# Redesigning a minibinder for an Achromobacter phage tail assembly chaperone-like domain-containing protein

Target sequence: MTTYHFSPSRLAFYPDSLRGVYEASPQGWPEDAVAVTAERYEQLYSEHLQGRVFCAGSDGEPMTKEPDPPTPEQLAATERSWRGAQLDATDSLVQRHRDQVEEGVSTTLSTEQYQELQAYRQALREWPETEGFPATDLRPVAPAWLPQR

Starting binder: GITLERFIEEFSQEEQIDFVAVLGDDPDAPNFNLPFDLHRMSEADFEELVRAFRAYRRSRSPAAKRRFRRLYRRLARQ

All structures and effects on binding here are a model's predictions, not measurements.

## Trial 1: Ile8→Arg/Ile17→Val/His39→Gln

Ile8→Arg/Ile17→Val/His39→Gln gives a better predicted binder and becomes the parent for the next trial. In the binder's first helix, Arg8 keeps the contact with target Leu18 and adds a hydrogen bond to the backbone of target Ser17. In the second, Val17 still meets target Val21 and Ala24 and now touches Ser25. In the third, Gln39 hydrogen-bonds to target Tyr41, whereas histidine bonded to Tyr45. Any of these could contribute.

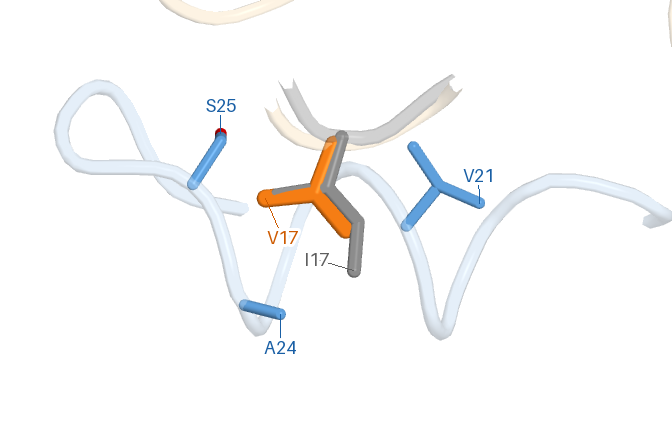
Ile17→Val beside target Val21, Ala24 and Ser25, with the old side chain gray, the new one orange and target residues blue. The close-ups each come from a single predicted structure, whose polar contacts are dashed; the text follows the consensus of the predictions, so the two can differ.

## Trial 2: Ala29→Asn/Pro35→Ser/Phe36→Ile

With Ala29→Asn/Pro35→Ser/Phe36→Ile, the modelled interface improves, and this becomes the parent. Ser35 trades proline's contacts with target Tyr4, Phe13 and Pro15 for a hydrogen bond to Tyr41. Ile36 covers less than phenylalanine did but stays against target Tyr41, Tyr45 and Phe54, while loop position 29 makes no lasting contact before or after. Fit may matter more here than area covered.

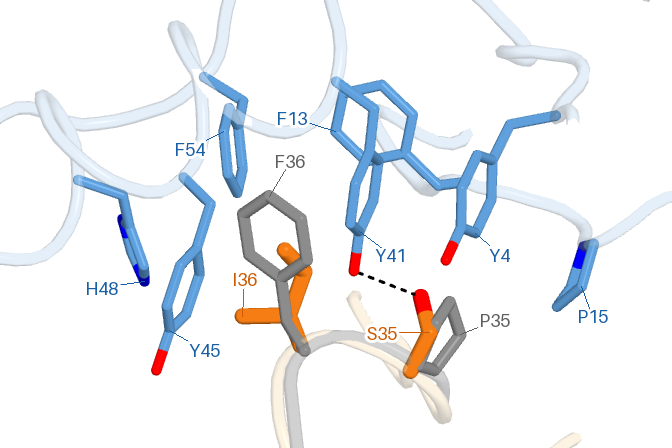
Phe36→Ile and Pro35→Ser among target Tyr4, Phe13, Pro15, Tyr41, Tyr45, His48 and Phe54.

## Trial 3: Arg8→Glu/Ala21→Gly/Asp25→Ser

Arg8→Glu/Ala21→Gly/Asp25→Ser leaves predicted affinity about level, so the parent stays. Glu8 still lies against target Leu18 and hydrogen-bonds to Ser17, suggesting that positive charge is not essential there. Gly21 loses alanine's packing against target Pro26 and its backbone bond to Gln27, and position 25 remains marginal. Small gains and losses may cancel.

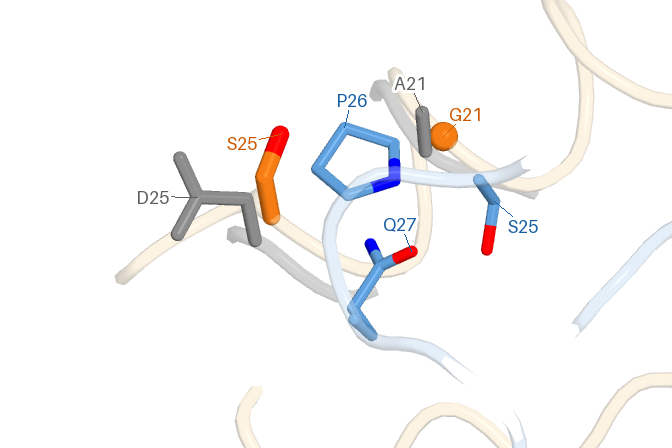
Ala21→Gly and Asp25→Ser near target Ser25, Pro26 and Gln27.

## Trial 4: Leu4→Met/Val20→Ala

Leu4→Met/Val20→Ala is a large predicted loss and is discarded. The model can no longer place the binder reliably. In the parent, Leu4 rests against target Tyr4 and Pro15, and Val20 against target Val21 and Tyr22. A more flexible chain at the first site and a smaller one at the second could each loosen hydrophobic packing.

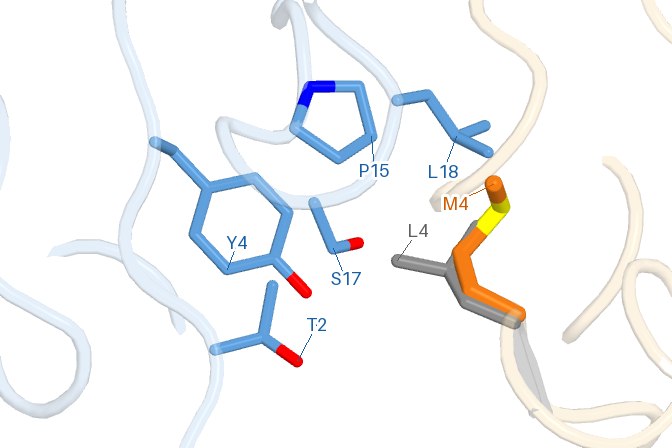
Leu4→Met, with the variant laid onto the parent's pose, near target Thr2, Tyr4, Pro15, Ser17 and Leu18.

## Trial 5: Asp25→Tyr/Ile36→Val

Asp25→Tyr/Ile36→Val makes a much poorer predicted binder and is dropped. Val36 keeps target Tyr41 and Tyr45 but no longer reaches Phe54, so it may be too short for this aromatic patch. Tyr25 finds no stable partner where aspartate grazed target Gln27, and could also share the blame.

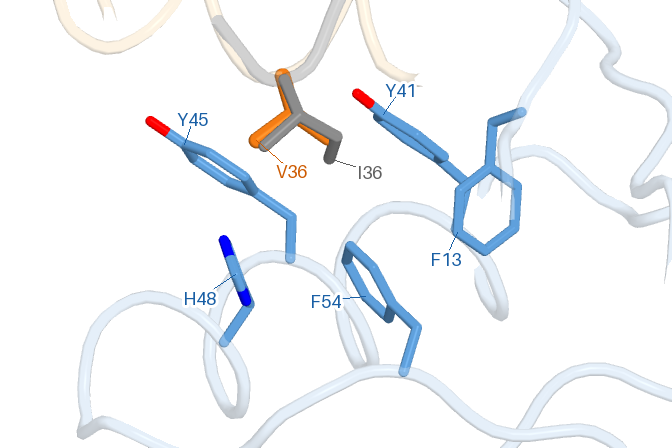
Ile36→Val with target Phe13, Tyr41, Tyr45, His48 and Phe54.

## Trial 6: Arg8→Thr/Asn33→Val/Leu34→Ile

The modelled interface deteriorates sharply with Arg8→Thr/Asn33→Val/Leu34→Ile, and the parent stands. Short Thr8 hardly reaches target Leu18. Loop residue Val33 touches target Ala12 and Phe13, but lacks the amide with which asparagine bonded to the Phe13 backbone. Position 34 stays peripheral, so the other two replacements are the more obvious suspects.

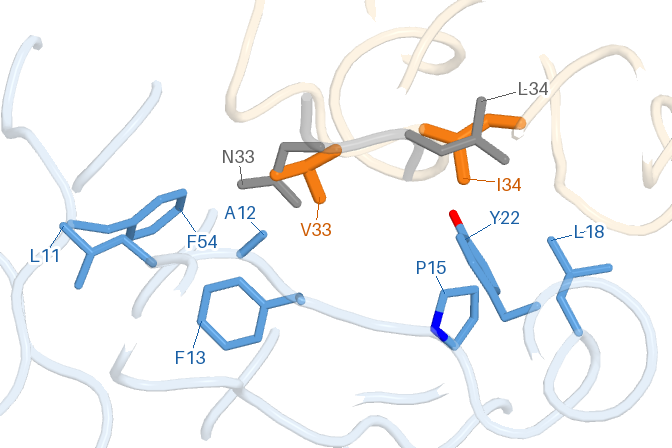
Asn33→Val and Leu34→Ile near target Leu11, Ala12, Phe13, Pro15, Leu18, Tyr22 and Phe54.

## Trial 7: Asp25→His/Ser35→Asn

Asp25→His/Ser35→Asn is expected to reduce affinity greatly and is not kept. Yet Asn35 preserves the hydrogen bond to target Tyr41 and adds contact with Tyr4, while His25 settles against target Pro26 and Gln27. The backbone bond to Gln27 moves from binder Ala21 to Val20. These contacts do not explain so large a loss.

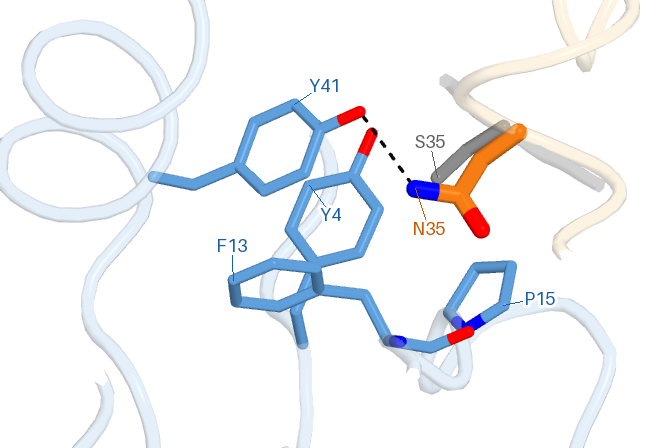
Ser35→Asn beside target Tyr4, Phe13, Pro15 and Tyr41.

## Trial 8: Ser35→Pro/Ile36→His/Gln39→Glu

Ser35→Pro/Ile36→His/Gln39→Glu brings a steep predicted loss, leaving the parent in place. All three positions let go of target Tyr41. Pro35 lies against target Tyr4 and Pro15 instead, the more polar His36 retains only Tyr45, and Glu39 has no persistent partner. Binder Asn33 and Arg40 also lose their hydrogen bonds, suggesting that the whole region loosens.

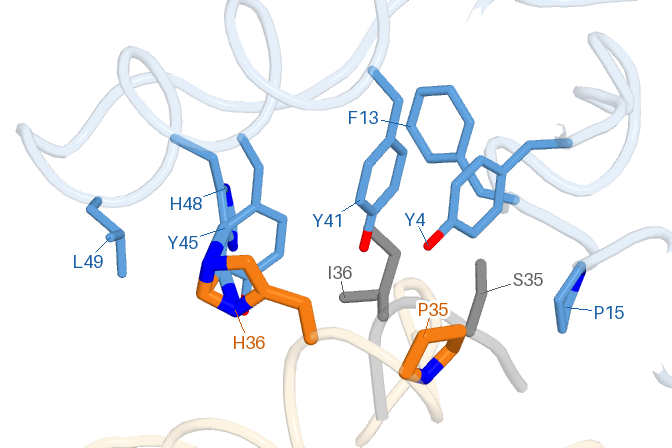
Ile36→His and Ser35→Pro with target Tyr4, Phe13, Pro15, Tyr41, Tyr45, His48 and Leu49.

## Trial 9: Leu4→Lys/Phe32→Leu/Arg40→Met

Leu4→Lys/Phe32→Leu/Arg40→Met yields a far poorer predicted binder and is set aside. With no trustworthy binding geometry, only the old contacts offer clues. Lysine brings charge to where leucine met target Tyr4 and Pro15, and methionine cannot reproduce arginine's hydrogen bond to target His48. Phe32 only brushed the target, though it may support the binder's loop.

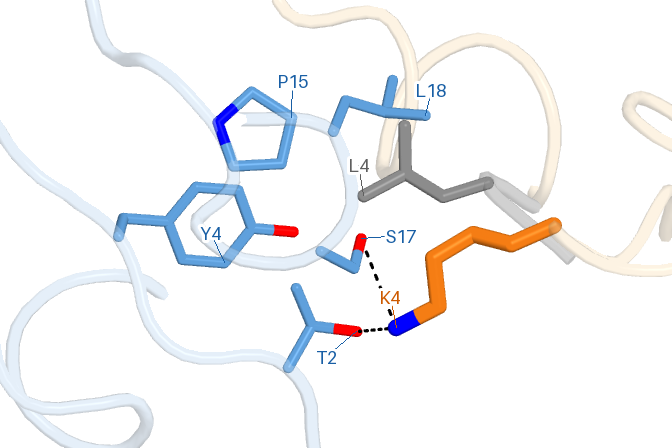
Leu4→Lys near target Thr2, Tyr4, Pro15, Ser17 and Leu18.

## Trial 10: Arg8→Gln/Val17→Ile/Phe32→Tyr

Arg8→Gln/Val17→Ile/Phe32→Tyr is expected to reduce affinity, so it is not carried forward. Gln8 maintains contact with target Leu18, and Tyr32 is as peripheral as phenylalanine was. Ile17 keeps target Val21 and Ala24 but loses Ser25. Valine may sit better on this surface, although the contact changes are too modest to settle the cause.

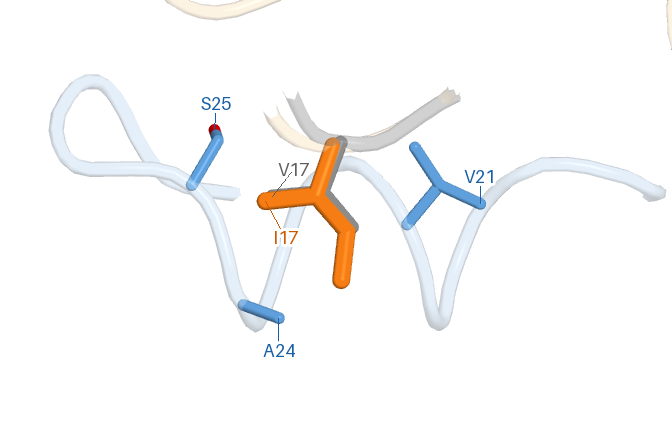
Val17→Ile beside target Val21, Ala24 and Ser25.

## Trial 11: Phe7→Met/Arg8→Asp/Leu34→Tyr

For Phe7→Met/Arg8→Asp/Leu34→Tyr, the predicted loss is large and the parent remains. The binder's placement becomes uncertain. Phe7 and Arg8 both lay against target Leu18, which flexible methionine and short, charged aspartate may cover poorly. Tyr34 also adds bulk where leucine only skimmed target Leu18 and Tyr22.

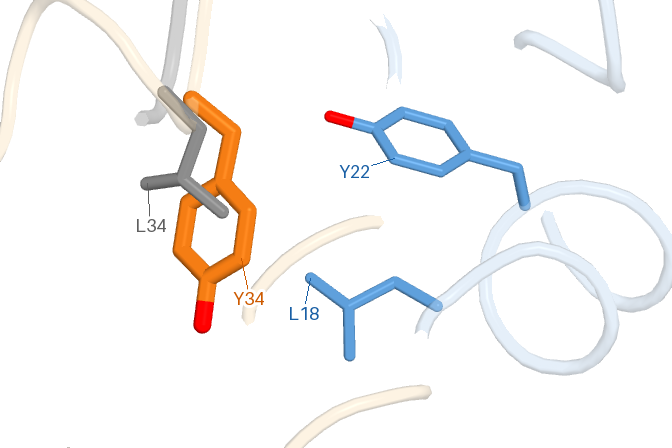
Leu34→Tyr near target Leu18 and Tyr22.

## Trial 12: Arg8→Leu/Leu34→Ile/Ile36→Phe

Arg8→Leu/Leu34→Ile/Ile36→Phe makes the modelled interface deteriorate badly and is discarded. Leu8 and Ile34 both contact target Leu18. Phe36, however, leaves target Tyr41 and Phe54 for His48 and Leu49, keeping Tyr45, and binder Asn33 loses its hold on target Ala12 and Phe13. Phenylalanine did reach Tyr41 and Phe54 in the starting design, so its fit seems to depend on its neighbors.

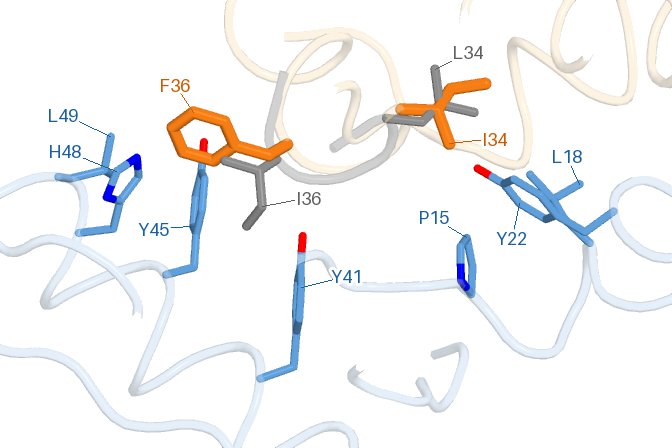
Ile36→Phe and Leu34→Ile with target Pro15, Leu18, Tyr22, Tyr41, Tyr45, His48 and Leu49.

## Trial 13: Arg8→Ile/Val17→Ile/Gln39→Glu

Arg8→Ile/Val17→Ile/Gln39→Glu is expected to reduce affinity sharply and goes no further. The binder adopts a different pose: Ile8 meets target Thr2 instead of Leu18, Ile17 keeps only Val21, and Glu39 hydrogen-bonds to His48 instead of Tyr41. Glutamate lacks glutamine's hydrogen-bond donor and, as in trial 8, misses Tyr41, which may contribute to the shift.

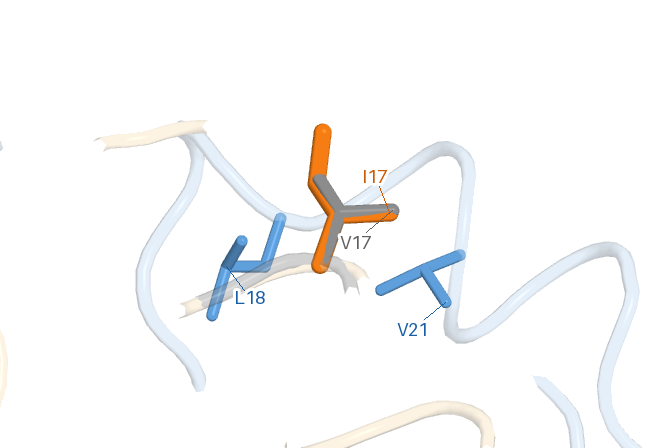
Val17→Ile, with the parent laid onto the new pose, near target Leu18 and Val21.

## Trial 14: Asp25→Glu/Pro30→Asn/Phe32→Glu

Asp25→Glu/Pro30→Asn/Phe32→Glu produces a poorer predicted binder, and the parent is retained. None of the three positions had more than glancing contact with the target. Elsewhere, though, binder Ser35 switches its hydrogen bond from target Tyr41 to Tyr4, and Ile36 also leaves Tyr41. Removing a rigid proline and an aromatic ring may reshape the loop leading into the third helix.

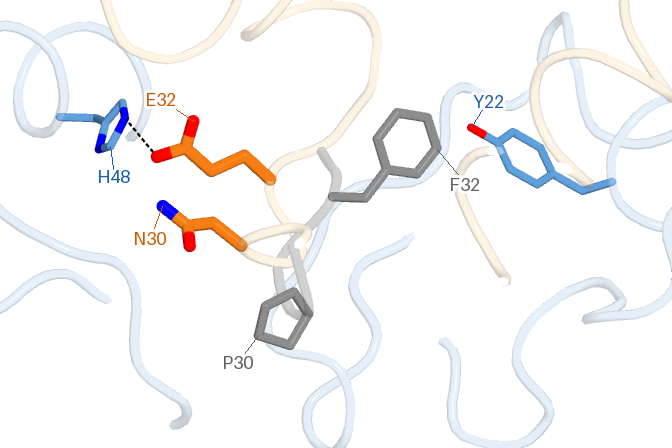
Phe32→Glu and Pro30→Asn, shown with target Tyr22 and His48.

## Trial 15: Leu4→Ile/Asn31→Lys/Ser35→Phe

The modelled interface deteriorates with Leu4→Ile/Asn31→Lys/Ser35→Phe, which is not kept. Ile4 holds target Pro15 but swaps Tyr4 for Leu18, and position 31 stays out of contact. Phe35 spreads across target Tyr4, Pro15 and Tyr41 without serine's hydrogen bond. The extra nonpolar contact apparently fails to offset what is lost.

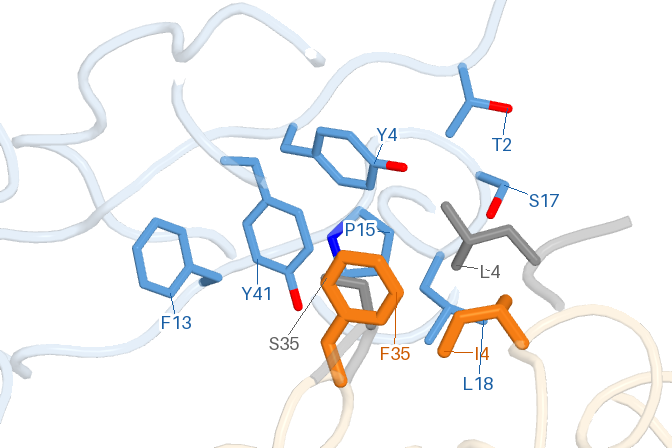
Leu4→Ile and Ser35→Phe among target Thr2, Tyr4, Phe13, Pro15, Ser17, Leu18 and Tyr41.

## Trial 16: Leu4→Val/Leu34→Asn/Arg40→Glu

Leu4→Val/Leu34→Asn/Arg40→Glu causes no clear change in predicted affinity, so the parent stays. Val4 contacts target Pro15 and Leu18, as isoleucine did, suggesting that leaving Tyr4 is tolerable. Asn34 remains at the fringe. Despite its reversed charge, Glu40 still hydrogen-bonds to target His48, which can donate or accept such bonds, and also leans against Tyr45.

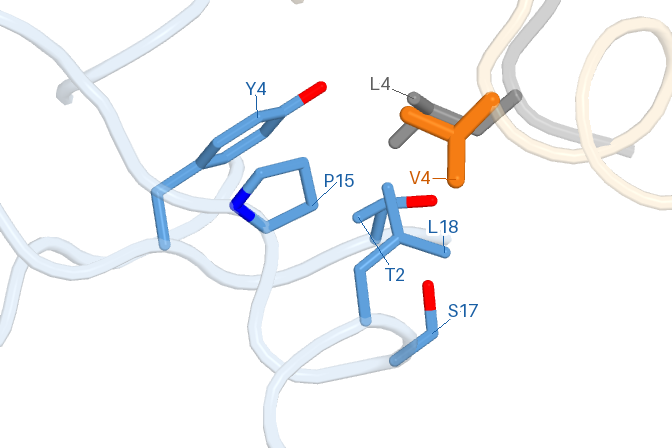
Leu4→Val beside target Thr2, Tyr4, Pro15, Ser17 and Leu18.

## Trial 17: Asp37→Glu/Glu43→Asp

Asp37→Glu/Glu43→Asp is expected to enhance affinity and becomes the parent. Neither position, in the third and fourth helices respectively, holds the target before or after. Nearby, binder Gln39 gains a hydrogen bond to target Glu42 and a backbone-mediated one with Tyr45, while Arg40 trades its His48 bond for packing against Tyr45. The benefit looks indirect, perhaps because glutamate's greater helix propensity steadies the third helix.

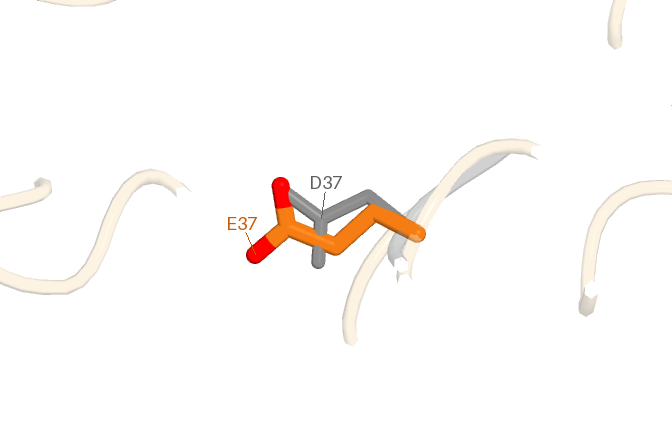
Asp37→Glu, with no target residue close enough to be drawn.

## Trial 18: Phe7→Asn/Gln39→Asn

Phe7→Asn/Gln39→Asn results in a large predicted loss and is dropped. Small, polar Asn7 abandons target Leu18, and binder Leu4 comes away from target Tyr4 and Pro15. Asn39 still bonds to target Tyr41 and Tyr45 but, being shorter than glutamine, misses Glu42. Binder Ser35 also loses Tyr41, so both helices appear affected.

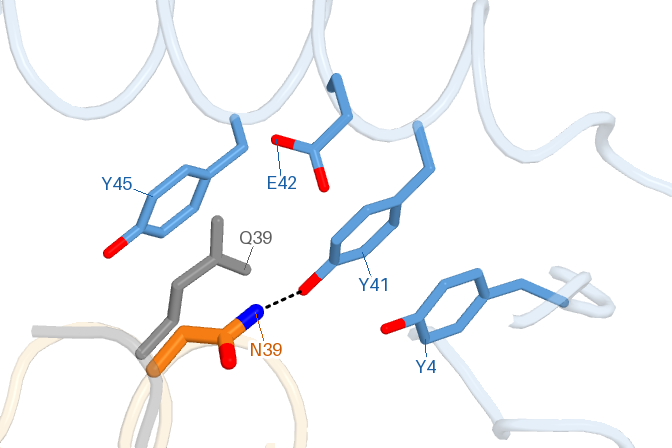
Gln39→Asn with target Tyr4, Tyr41, Glu42 and Tyr45.

## Trial 19: Leu4→Phe/Gln13→Leu/Ile36→Leu

Leu4→Phe/Gln13→Leu/Ile36→Leu gives a much poorer predicted binder and is not adopted. Phe4 keeps leucine's contacts and adds target Leu18, while position 13 stays marginal. Leu36 retains target Tyr41, Tyr45 and Phe54, but loses the Phe13 contact and backbone bond to Tyr41 that isoleucine makes in this parent. Binder Gln39 also gives up its newly gained bonds. Different branching at 36 or extra bulk at 4 may nudge the binder out of position.

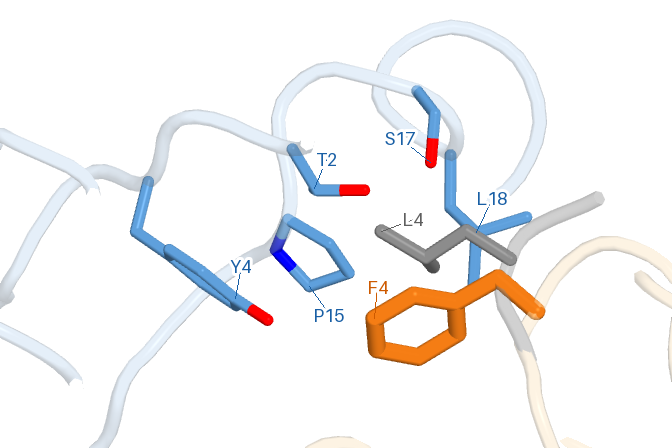
Leu4→Phe near target Thr2, Tyr4, Pro15, Ser17 and Leu18.

## The resulting design

The best design comes from trial 17 and carries Ile8→Arg/Ile17→Val/Ala29→Asn/Pro35→Ser/Phe36→Ile/Asp37→Glu/His39→Gln/Glu43→Asp. It is a far better predicted binder than the starting design, with a confidently modelled interface.

Final sequence: GITLERFREEFSQEEQVDFVAVLGDDPDNPNFNLSIELQRMSDADFEELVRAFRAYRRSRSPAAKRRFRRLYRRLARQ

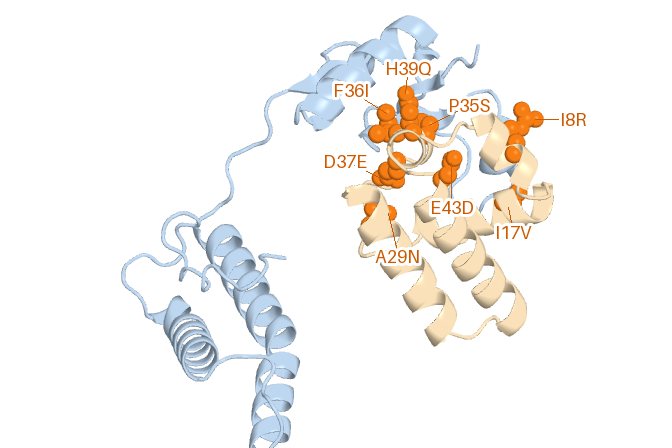
The final complex, with the target pale blue, the binder pale orange and side chains that differ from the start as orange spheres.

## What this target wants from a binder

Every trial combines replacements, so preferences at individual positions are inferences.

Around target Tyr41, the predictions favor a closely fitted third helix: a small hydroxyl at binder position 35, isoleucine at 36 against target Phe13, Tyr41, Tyr45 and Phe54, and glutamine at 39 to bond with Tyr41 and Glu42. Just before it, binder Asn33 supplies an amide for the target's Phe13 backbone.

Elsewhere they mostly favor nonpolar packing. Target Pro15 and Leu18 suit leucine or valine at binder position 4, phenylalanine at 7, and a long side chain at 8, where either charge appears tolerable. Compact Val17 and Val20 on the binder cover target Val21 and its neighbors.

The predictions argue against charge at binder position 4, short polar residues at 7 and 8, larger residues at 35, departures from isoleucine at 36, and glutamate or asparagine at 39. Residues with little target contact deserve care too, since changes to the loop at 30 and 32 accompany a predicted loss and those at 37 and 43 a predicted gain.